Interviewer: An exposed phenylalanine stands out on this target, a DUF3253 domain-containing protein from Bradyrhizobium.

The target reads: MTNETPGEAPTFDSTLRWDEVELPSPIAESDLDDVLFSVMQPQWRKTAMILVKADERCRERSWPIGLAVLAARVQALAEAGRIDHQGELRYWRFSEVRLKP

The starting antibody Fv reads: VH: QVQLVQSGAEVKKPGASVKVSCKAFGYTFTNYLIHWVRQAPGQGLEWVGWIYPKGGLTRYAQKFQGRVTMTRDTSISTAYMELSRLRSDDTAVYYCARDTGGIDDILDSWGQGTMVTVSS VL: DIQMTQSPSSVSASVGDRVTIACQASQYIDDYLNWYQQRPGKAPQLLIYAASNLHSGVPSRFSGSGSGTDFTLTINSLQPEDFATYYCQQSDSTPTTFGGGTKLEIK

In silico complex, binder last:
């Protein structure tokens, strides 16, 4: 992977909420949760990193699940208290998540 | 050409505070994180935190939470790190460094360093 | 926090030698590993990012390899200006952490 373009850094964010998502059959909500938990750790990781890693896992499975859908699910998991977060999750570069102890 | 220029060396007594500045040249200051990293004499590198100059958002290493404050003045493209309640083990060279703007904390440009000496 | 262990802590070598420096992470960090060179009395400078990519202007005698937990910096045909301390840095988890450094001394 080459250097990122040194110009203005993008904010990776989305306003999509989980209640707006319809998952393509046969992918279940729990299937996405399994992917998301598999790329989280007890240490804080940037939300953007979690989303990139989860996207890679979905691509490996040939799932048509994009970053916005994954971000909506991360938000829902945090709101449900199933993962820890710090910072504003909408701003992927400026927030972190971790598995609950 | 990206350049970070830091303020001069400081000598402080225990219990005092120090404020180090880092002036940025050659890029859009508000678009990149500025990290602060310190190095005690003869020791390795220790991350202190970062500031995002657009809006002033910060993240500090837990060890420094409560003693460090990072700020910036966007009108003069300058970041600041203030460390309070200094003690002798805060003696170090303090560096500012620019993040490349990705997710990887790649520190592609460093200031020259500011020696802070804390002694009674 | 992710602990980064560098080995050896120091190495003596001659001009023209091939030198290998190891860095081990306390947990899986993918390829989120950067290398820095610090010459005596100077600030660190980026050498390699994402385990194996040379930063602009870095001589091709430097190379990086590894992923997961085990990483290697290699200097082929050592030059006098390569006398420095080398640090690895993981950027997988917050806080970012550095290895303890490897001091390269020229015989």
């Amino acid at each position: 992977m080459t250097n990122e373009t040194p110009g203005e850094a993008p904010t990776f964010d989305s306003t999509l909420r989980w209640d707006e998502v319809e998952l393509p059959s046969p992918i279940a909500e729990s299937d996405l949760d399994d992917v998301l938990f598999s790329v989280m750790q007890p240490q804080w990781r940037k939300t953007a990193m979690i989303l990139v890693k989860a996207d890679e896992r979905c691509r490996e499975r040939s799932w048509p699940i994009g970053l916005a859908v994954l971000a909506a699910r991360v938000q829902a998991l945090a709101e449900a208290g199933r993962i820890d977060h710090q910072g504003e999750l909408r701003y992927w570069r400026f927030s972190e998540v971790r598995l609950k102890p | 050409q990206v350049q970070l220029v830091q303020s001069g060396a400081e000598v402080k007594k225990p219990g005092a505070s120090v404020k180090v500045s880092c002036k940025a040249f050659g890029y859009t200051f508000t678009n990149y994180l500025i990290h602060w990293v310190r190095q005690a004499p003869g020791q390795g590198l220790e991350w202190v935190g970062w500031i995002y100059p657009k809006g002033g958002l910060t993240r500090y290493a837990q060890k420094f939470q409560g003693r460090v404050t990072m700020t910036r003045d966007t009108s003069i493209s300058t970041a600041y790190m203030e460390l309070s309640r200094l003690r002798s083990d805060d003696t170090a060279v303090y560096y500012c460094a620019r993040d490349t703007g990705g997710i990887d904390d790649i520190l592609d440009s460093w200031g020259q360093g500011t020696m802070v000496t804390v002694s009674s | 926090d992710i602990q980064m262990t560098q080995s050896p802590s120091s190495v003596s070598a001659s001009v023209g030698d091939r030198v290998t420096i190891a860095c081990q992470a306390s947990q899986y960090i993918d390829d989120y590993l950067n290398w820095y060179q610090q010459r005596p009395g100077k600030a660190p400078q980026l050498l390699i990012y994402a385990a194996s990519n040379l930063h602009s202007g870095v001589p091709s005698r430097f190379s990086g390899s590894g992923s997961g937990t085990d990483f290697t910096l290699t200097i082929n045909s050592l030059q006098p200006e390569d006398f420095a301390t080398y640090y690895c840095q993981q950027s997988d988890s917050t806080p970012t952490t550095f290895g303890g450094g490897t001091k390269l001394e020229i015989k």

With each chain numbered sequentially, how do they meet?

Designer: That residue, target F94, lies against heavy-chain L33, Y52 and L57. Heavy-chain I103 touches a target helix, and antibody aspartates pair with target R45, K46 and K53. All structures and binding changes here are computed, with no measurement to confirm them.

Interviewer: Light-chain D30, in CDR-L1, forms the salt bridge with target K53. What does D30F do?

Designer: Predicted binding is about the same, so the parent, our best design so far, stays. The phenylalanine lies against target R45 and K53 in a shifted pose, perhaps offsetting the lost charge pair.

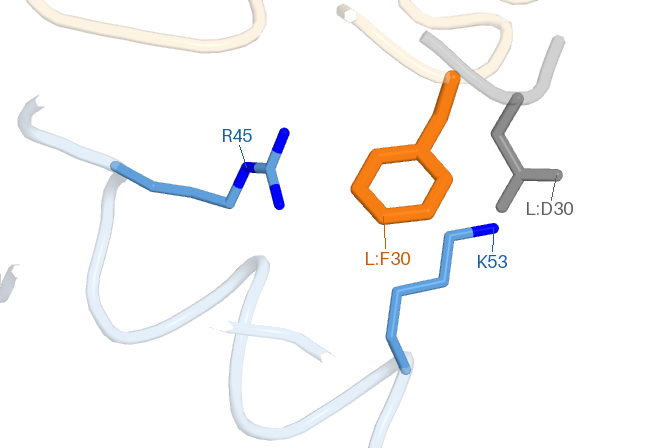
Light-chain D30F near target R45 and K53, with the old side chain gray, the new one orange and target residues blue. Dashes in these pictures mark polar contacts in a single prediction; some don't hold up in repeat predictions, and the text doesn't count them.

Interviewer: Light-chain Y32 rests on target M49. What about Y32E?

Designer: It ties in silico and is not kept. The pose shifts, and glutamate still touches M49 while pairing with target K53, which may compensate for the ring.

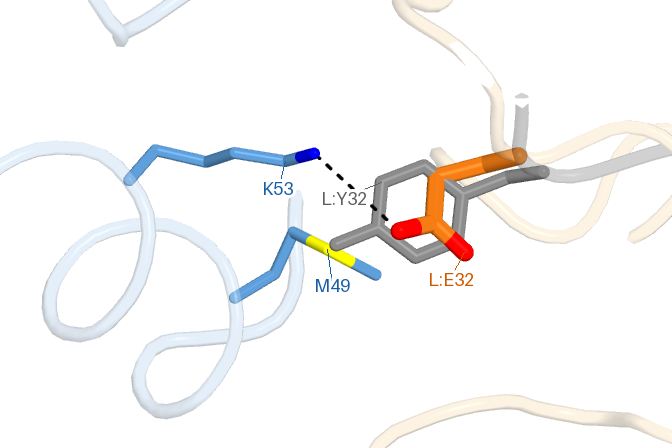
Light-chain Y32E with target M49 and K53.

Interviewer: And light-chain Y32T, at that same contact?

Designer: Again, predicted binding hardly changes. Threonine also reaches target M49 as the pose adjusts, suggesting the ring is dispensable.

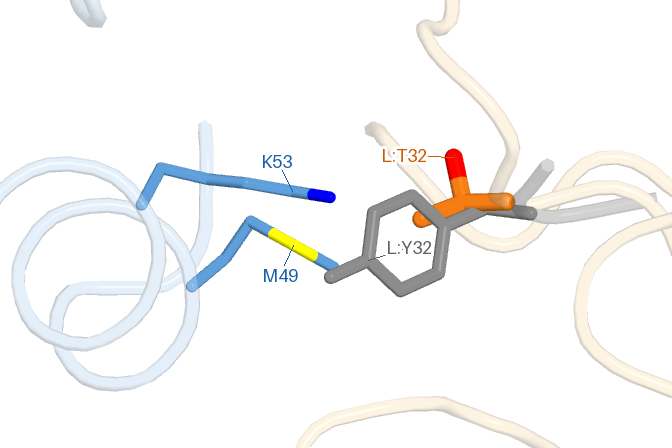
Light-chain Y32T with target M49 and K53.

Interviewer: In CDR-H3, the backbone of heavy-chain G102 hydrogen-bonds to target R93. How does G102R fare?

Designer: It is predicted to strengthen binding and becomes the parent. The bond survives, and arginine touches target E4, so reaching the target's N-terminal segment may help.

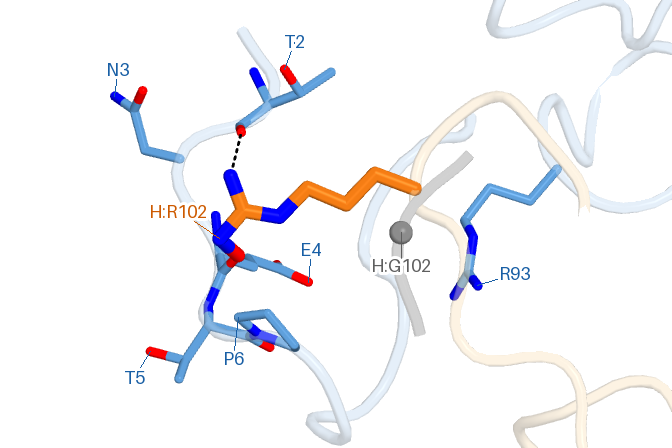
Heavy-chain G102R with target N3, E4 and R93.

Interviewer: Light-chain S91, in CDR-L3, only grazes target M49. What happens with S91M?

Designer: This candidate underperforms in silico. Methionine makes no better contact, while heavy-chain Y32 and R102 lose hold of target E8 and E4, respectively. The added bulk may disturb neighboring loops.

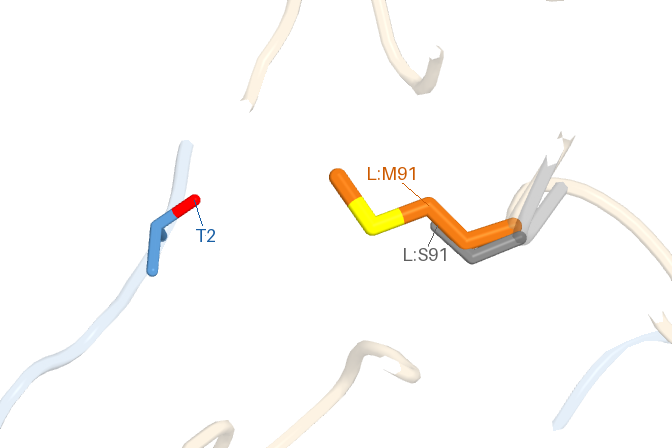
Light-chain S91M with target T2.

Interviewer: Heavy-chain I103 sits against target A48, M49 and V52. What about I103M?

Designer: It is predicted to weaken binding greatly. Methionine leaves that helical patch for target R93, apparently sacrificing a close hydrophobic fit.

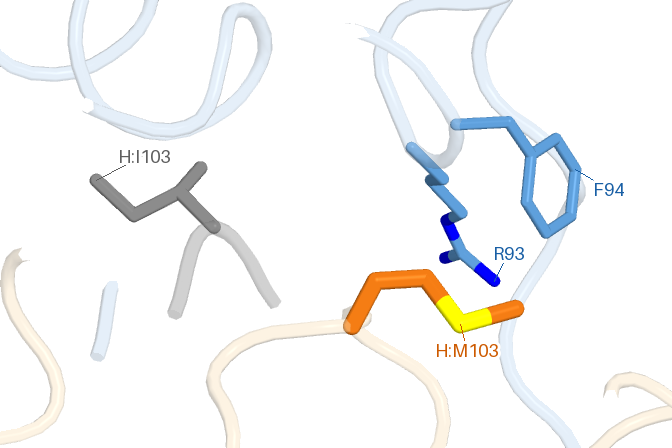
Heavy-chain I103M with target R93 and F94, the old binder overlaid on the new pose.

Interviewer: Heavy-chain Y32, in CDR-H1, lies along target G7 and E8, hydrogen-bonding to their backbone. And Y32D?

Designer: It comes out level in silico, so tyrosine stays. Aspartate forms a salt bridge with target R93 instead, plausibly an even trade.

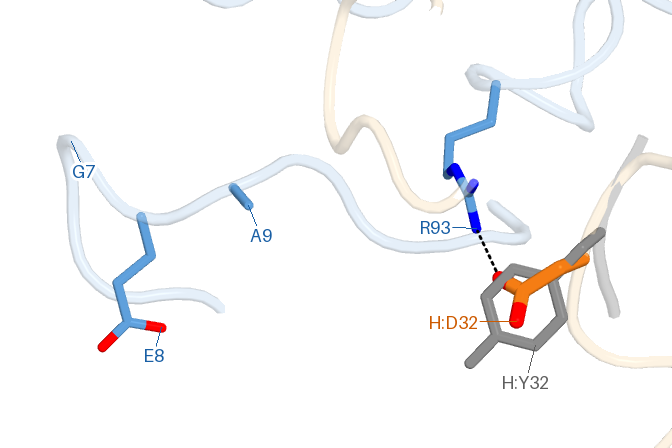
Heavy-chain Y32D with target G7, E8 and R93.

Interviewer: Back on the target's helical patch, what does heavy-chain I103R do?

Designer: It underperforms severely in silico. Arginine keeps target A48 but loses M49 and V52, and its charge probably suits this nonpolar surface poorly.

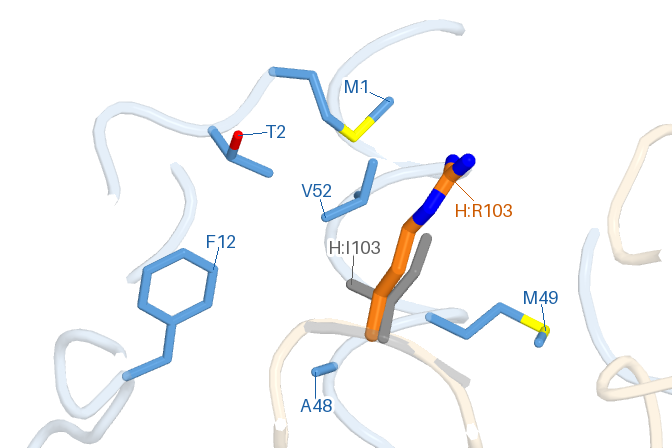
Heavy-chain I103R with target A48, M49 and V52.

Interviewer: Light-chain S93 touches target Q43. How about S93R?

Designer: The substitution is predicted to weaken binding. Arginine finds no lasting partner, the pose moves, and light-chain Q27 loses its hydrogen bond to Q43. The target's nearby basic residues may disfavor another positive charge.

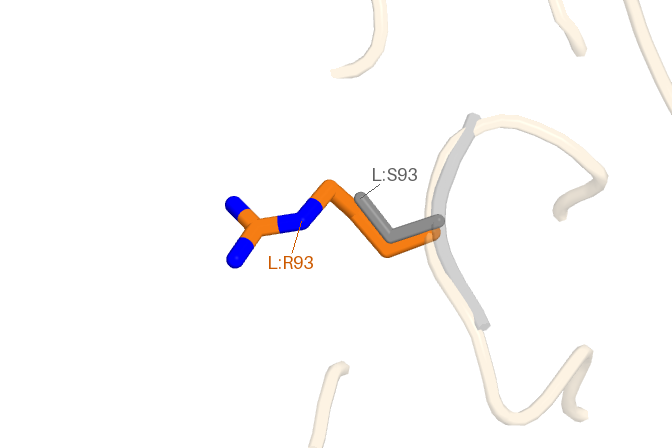
Light-chain S93R, with the old binder overlaid on the new pose.

Interviewer: Heavy-chain R102 contacts target E4 and, through its backbone, target R93. What does R102N change?

Designer: Little in predicted binding, so arginine remains. Asparagine hydrogen-bonds to target N3 and touches target F12, suggesting this position can engage the N-terminal segment without a charge.

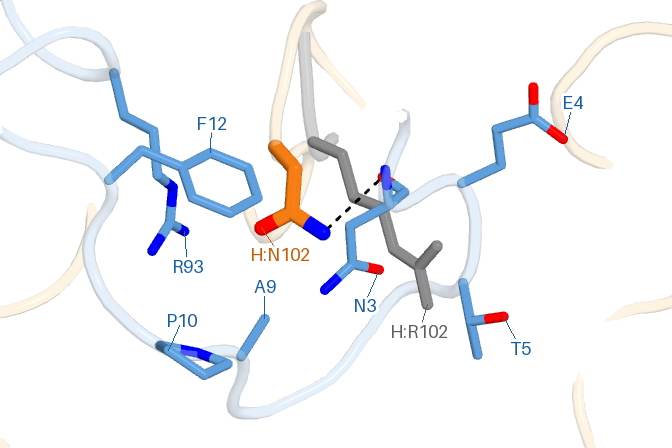
Heavy-chain R102N with target N3, E4, F12 and R93.

Interviewer: Neither heavy-chain G55, in CDR-H2, nor light-chain D31 has a stable target contact. What about G55L with D31Y?

Designer: The pair outperforms the parent in silico, and both carry forward. Leucine meets target Y91, while the new tyrosine has no consistent partner. Extra hydrophobic contact may help, but neither substitution can be credited alone.

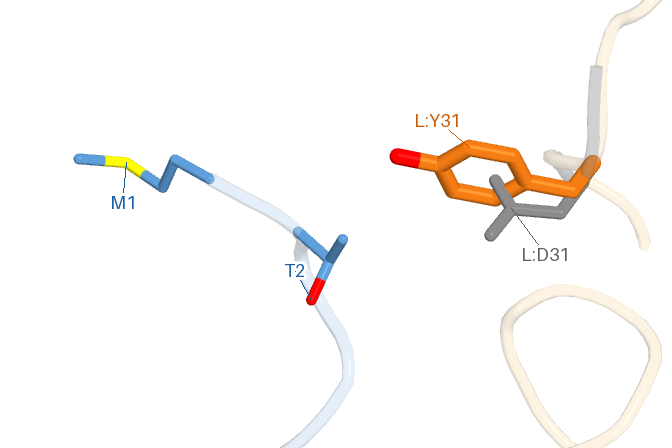
Light-chain D31Y with target M1 and T2.

Interviewer: Heavy-chain L33 touches target F94, and heavy-chain R102 now touches target M1 and F12. How do L33F and R102Y fare together?

Designer: They are predicted to weaken binding. Both keep those partners, with phenylalanine adding target R93 and tyrosine adding target P10. Light-chain Q27 loses a hydrogen bond, but the contacts give no clear explanation.

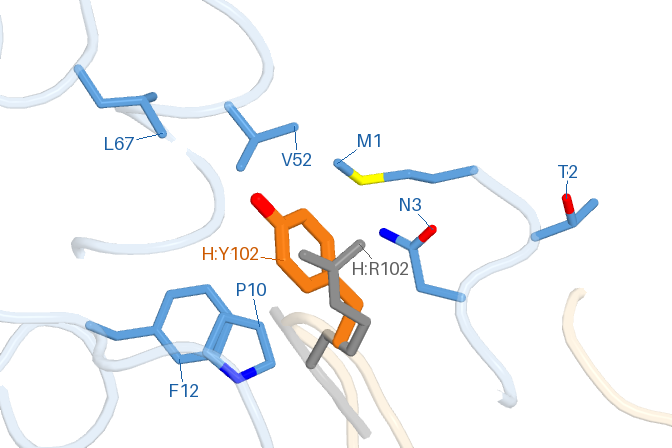
Heavy-chain R102Y with target M1, P10 and F12.

Interviewer: What about heavy-chain I103L, swapping isomers against target A48, M49 and V52?

Designer: It underperforms by a wide margin in silico. Leucine retains those contacts and adds a backbone hydrogen bond to target K46, but the pose shifts and heavy-chain R59 and light-chain Q27 lose hydrogen bonds. Isoleucine's particular shape may seat the whole interface.

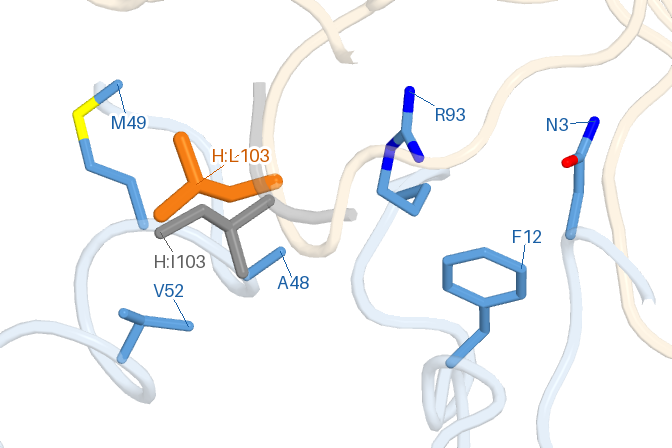
Heavy-chain I103L with target A48, M49 and V52.

Interviewer: Light-chain Y31 lacks a regular partner, and light-chain S91 just brushes target M49. And Y31H with S91P?

Designer: Together they are predicted to weaken binding. Histidine stays unengaged, proline's backbone hydrogen-bonds to target K46, and heavy-chain L55 loses target Y91. Proline may reshape the loop, though either substitution could be responsible.

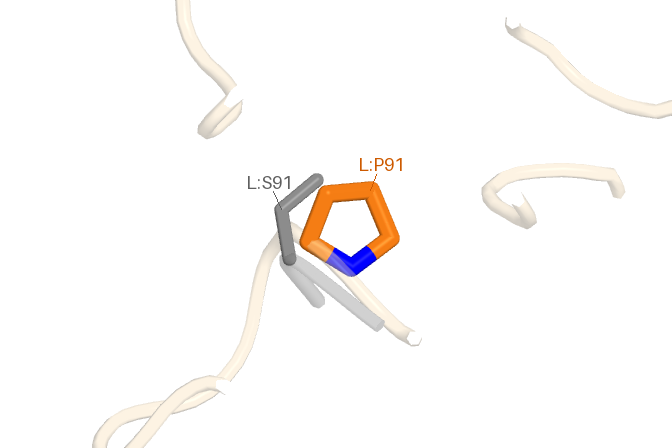
A close-up of light-chain S91P.

Interviewer: Heavy-chain Y32 now contacts target G7 and A9, while heavy-chain D104 skims target N3, K46 and M49. What of Y32H plus D104W?

Designer: In silico, the candidate underperforms. Histidine loses tyrosine's contacts, and tryptophan settles on target M49. The cost could come from those lost contacts, the removed negative charge, or both.

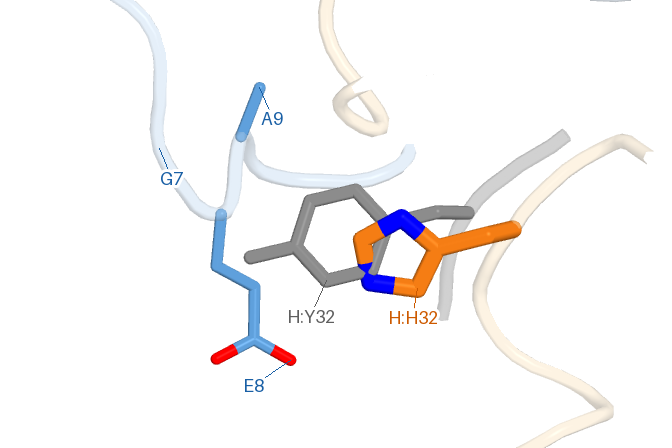
Heavy-chain Y32H with target G7, E8 and A9.

Interviewer: Heavy-chain Y52 leans on target F94. What does Y52F do?

Designer: Removing the hydroxyl is predicted to weaken binding. The ring still meets F94 in a shifted pose, so the contacts leave this unexplained.

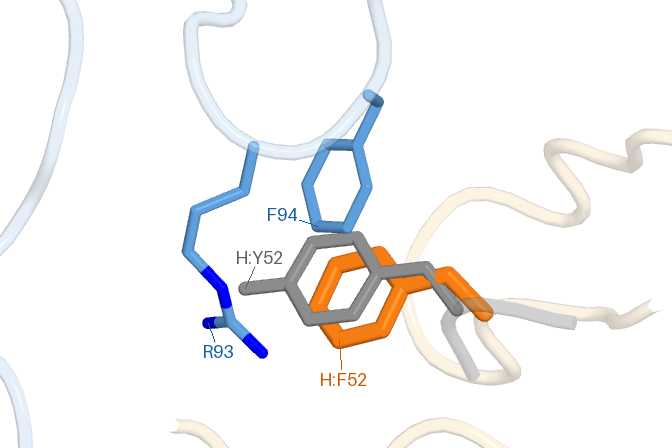
Heavy-chain Y52F with target R93 and F94.

Interviewer: Light-chain T94 bonds backbone to backbone with target W44 and also hydrogen-bonds to target E96. How about T94D?

Designer: It outperforms in silico and becomes the parent. Aspartate keeps the W44 bond, rests against that residue and gains a salt bridge with target K46. That pairing, along with new CDR-H3 contacts, probably outweighs repulsion from E96.

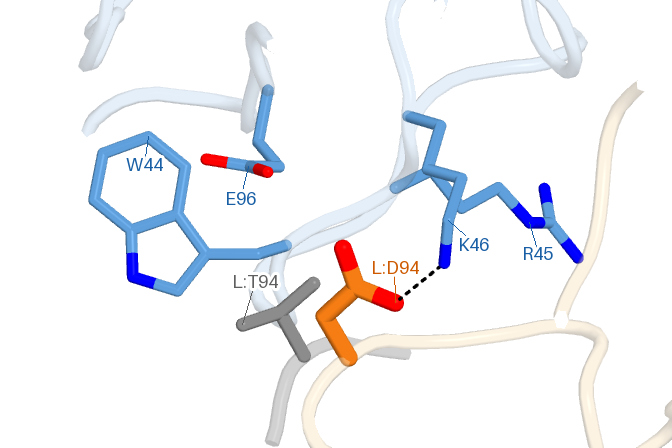
Light-chain T94D with target W44, K46 and E96.

Interviewer: The backbone of heavy-chain D104 now hydrogen-bonds to target R93. What does D104W do alone?

Designer: It is predicted to weaken binding sharply. Tryptophan trades that bond for contact with target M49, and heavy-chain D99 and G101 lose their links to R93. The bulky ring likely disrupts the loop's polar network.

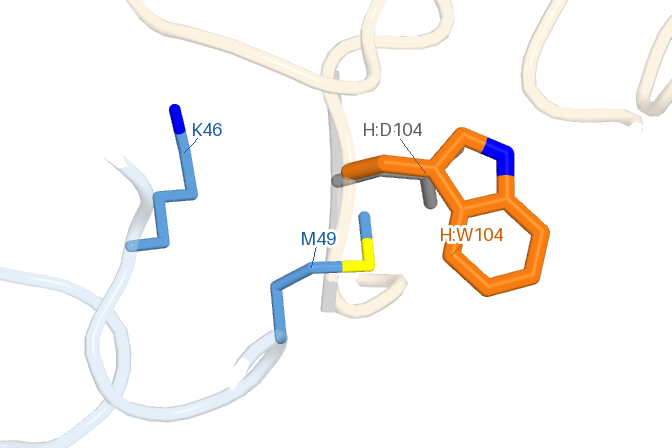
Heavy-chain D104W with target K46 and M49.

Interviewer: Which design is best overall?

Designer: The one combining heavy-chain G55L and G102R with light-chain D31Y and T94D. It far outperforms the start in silico, and its interface is predicted with confidence.

Its sequence is: VH: QVQLVQSGAEVKKPGASVKVSCKAFGYTFTNYLIHWVRQAPGQGLEWVGWIYPKLGLTRYAQKFQGRVTMTRDTSISTAYMELSRLRSDDTAVYYCARDTGRIDDILDSWGQGTMVTVSS VL: DIQMTQSPSSVSASVGDRVTIACQASQYIDYYLNWYQQRPGKAPQLLIYAASNLHSGVPSRFSGSGSGTDFTLTINSLQPEDFATYYCQQSDSDPTTFGGGTKLEIK

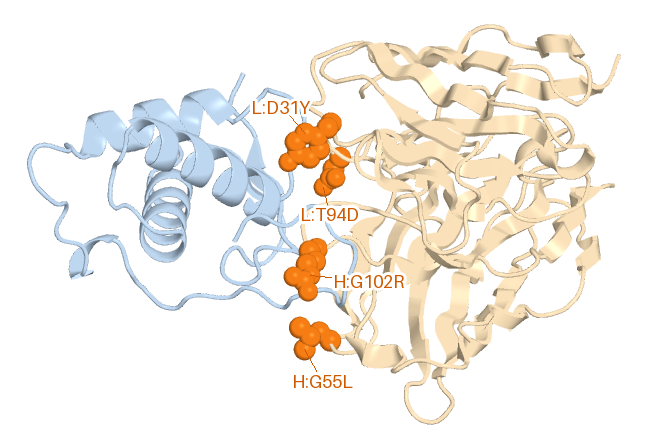
The whole final complex, with the target pale blue, the binder pale orange and side chains that differ from the start as orange spheres.

Interviewer: So what does this target want from a binder?

Designer: The predictions favor isoleucine at heavy-chain 103 against target A48, M49 and V52, with heavy-chain L33, W50, Y52 and L57 enclosing target F94. Around these, they favor acids facing basic residues: heavy-chain D99 and D105 at target R93, light-chain D92 at target R45 and K53, and light-chain D94 at target K46.

Arginine or asparagine suits heavy-chain 102, beside the target's N-terminal segment. Heavy-chain L55 and light-chain Y31 are favored as a pair, ending up against target Y91 and E4, while light-chain 30 and 32 tolerate the substitutions tried.

The predictions argue most strongly against replacing heavy-chain I103, even with leucine, or putting tryptophan at heavy-chain 104. They also discourage removing the hydroxyl of heavy-chain Y52 or swapping the small serines at light-chain 91 and 93 for long side chains.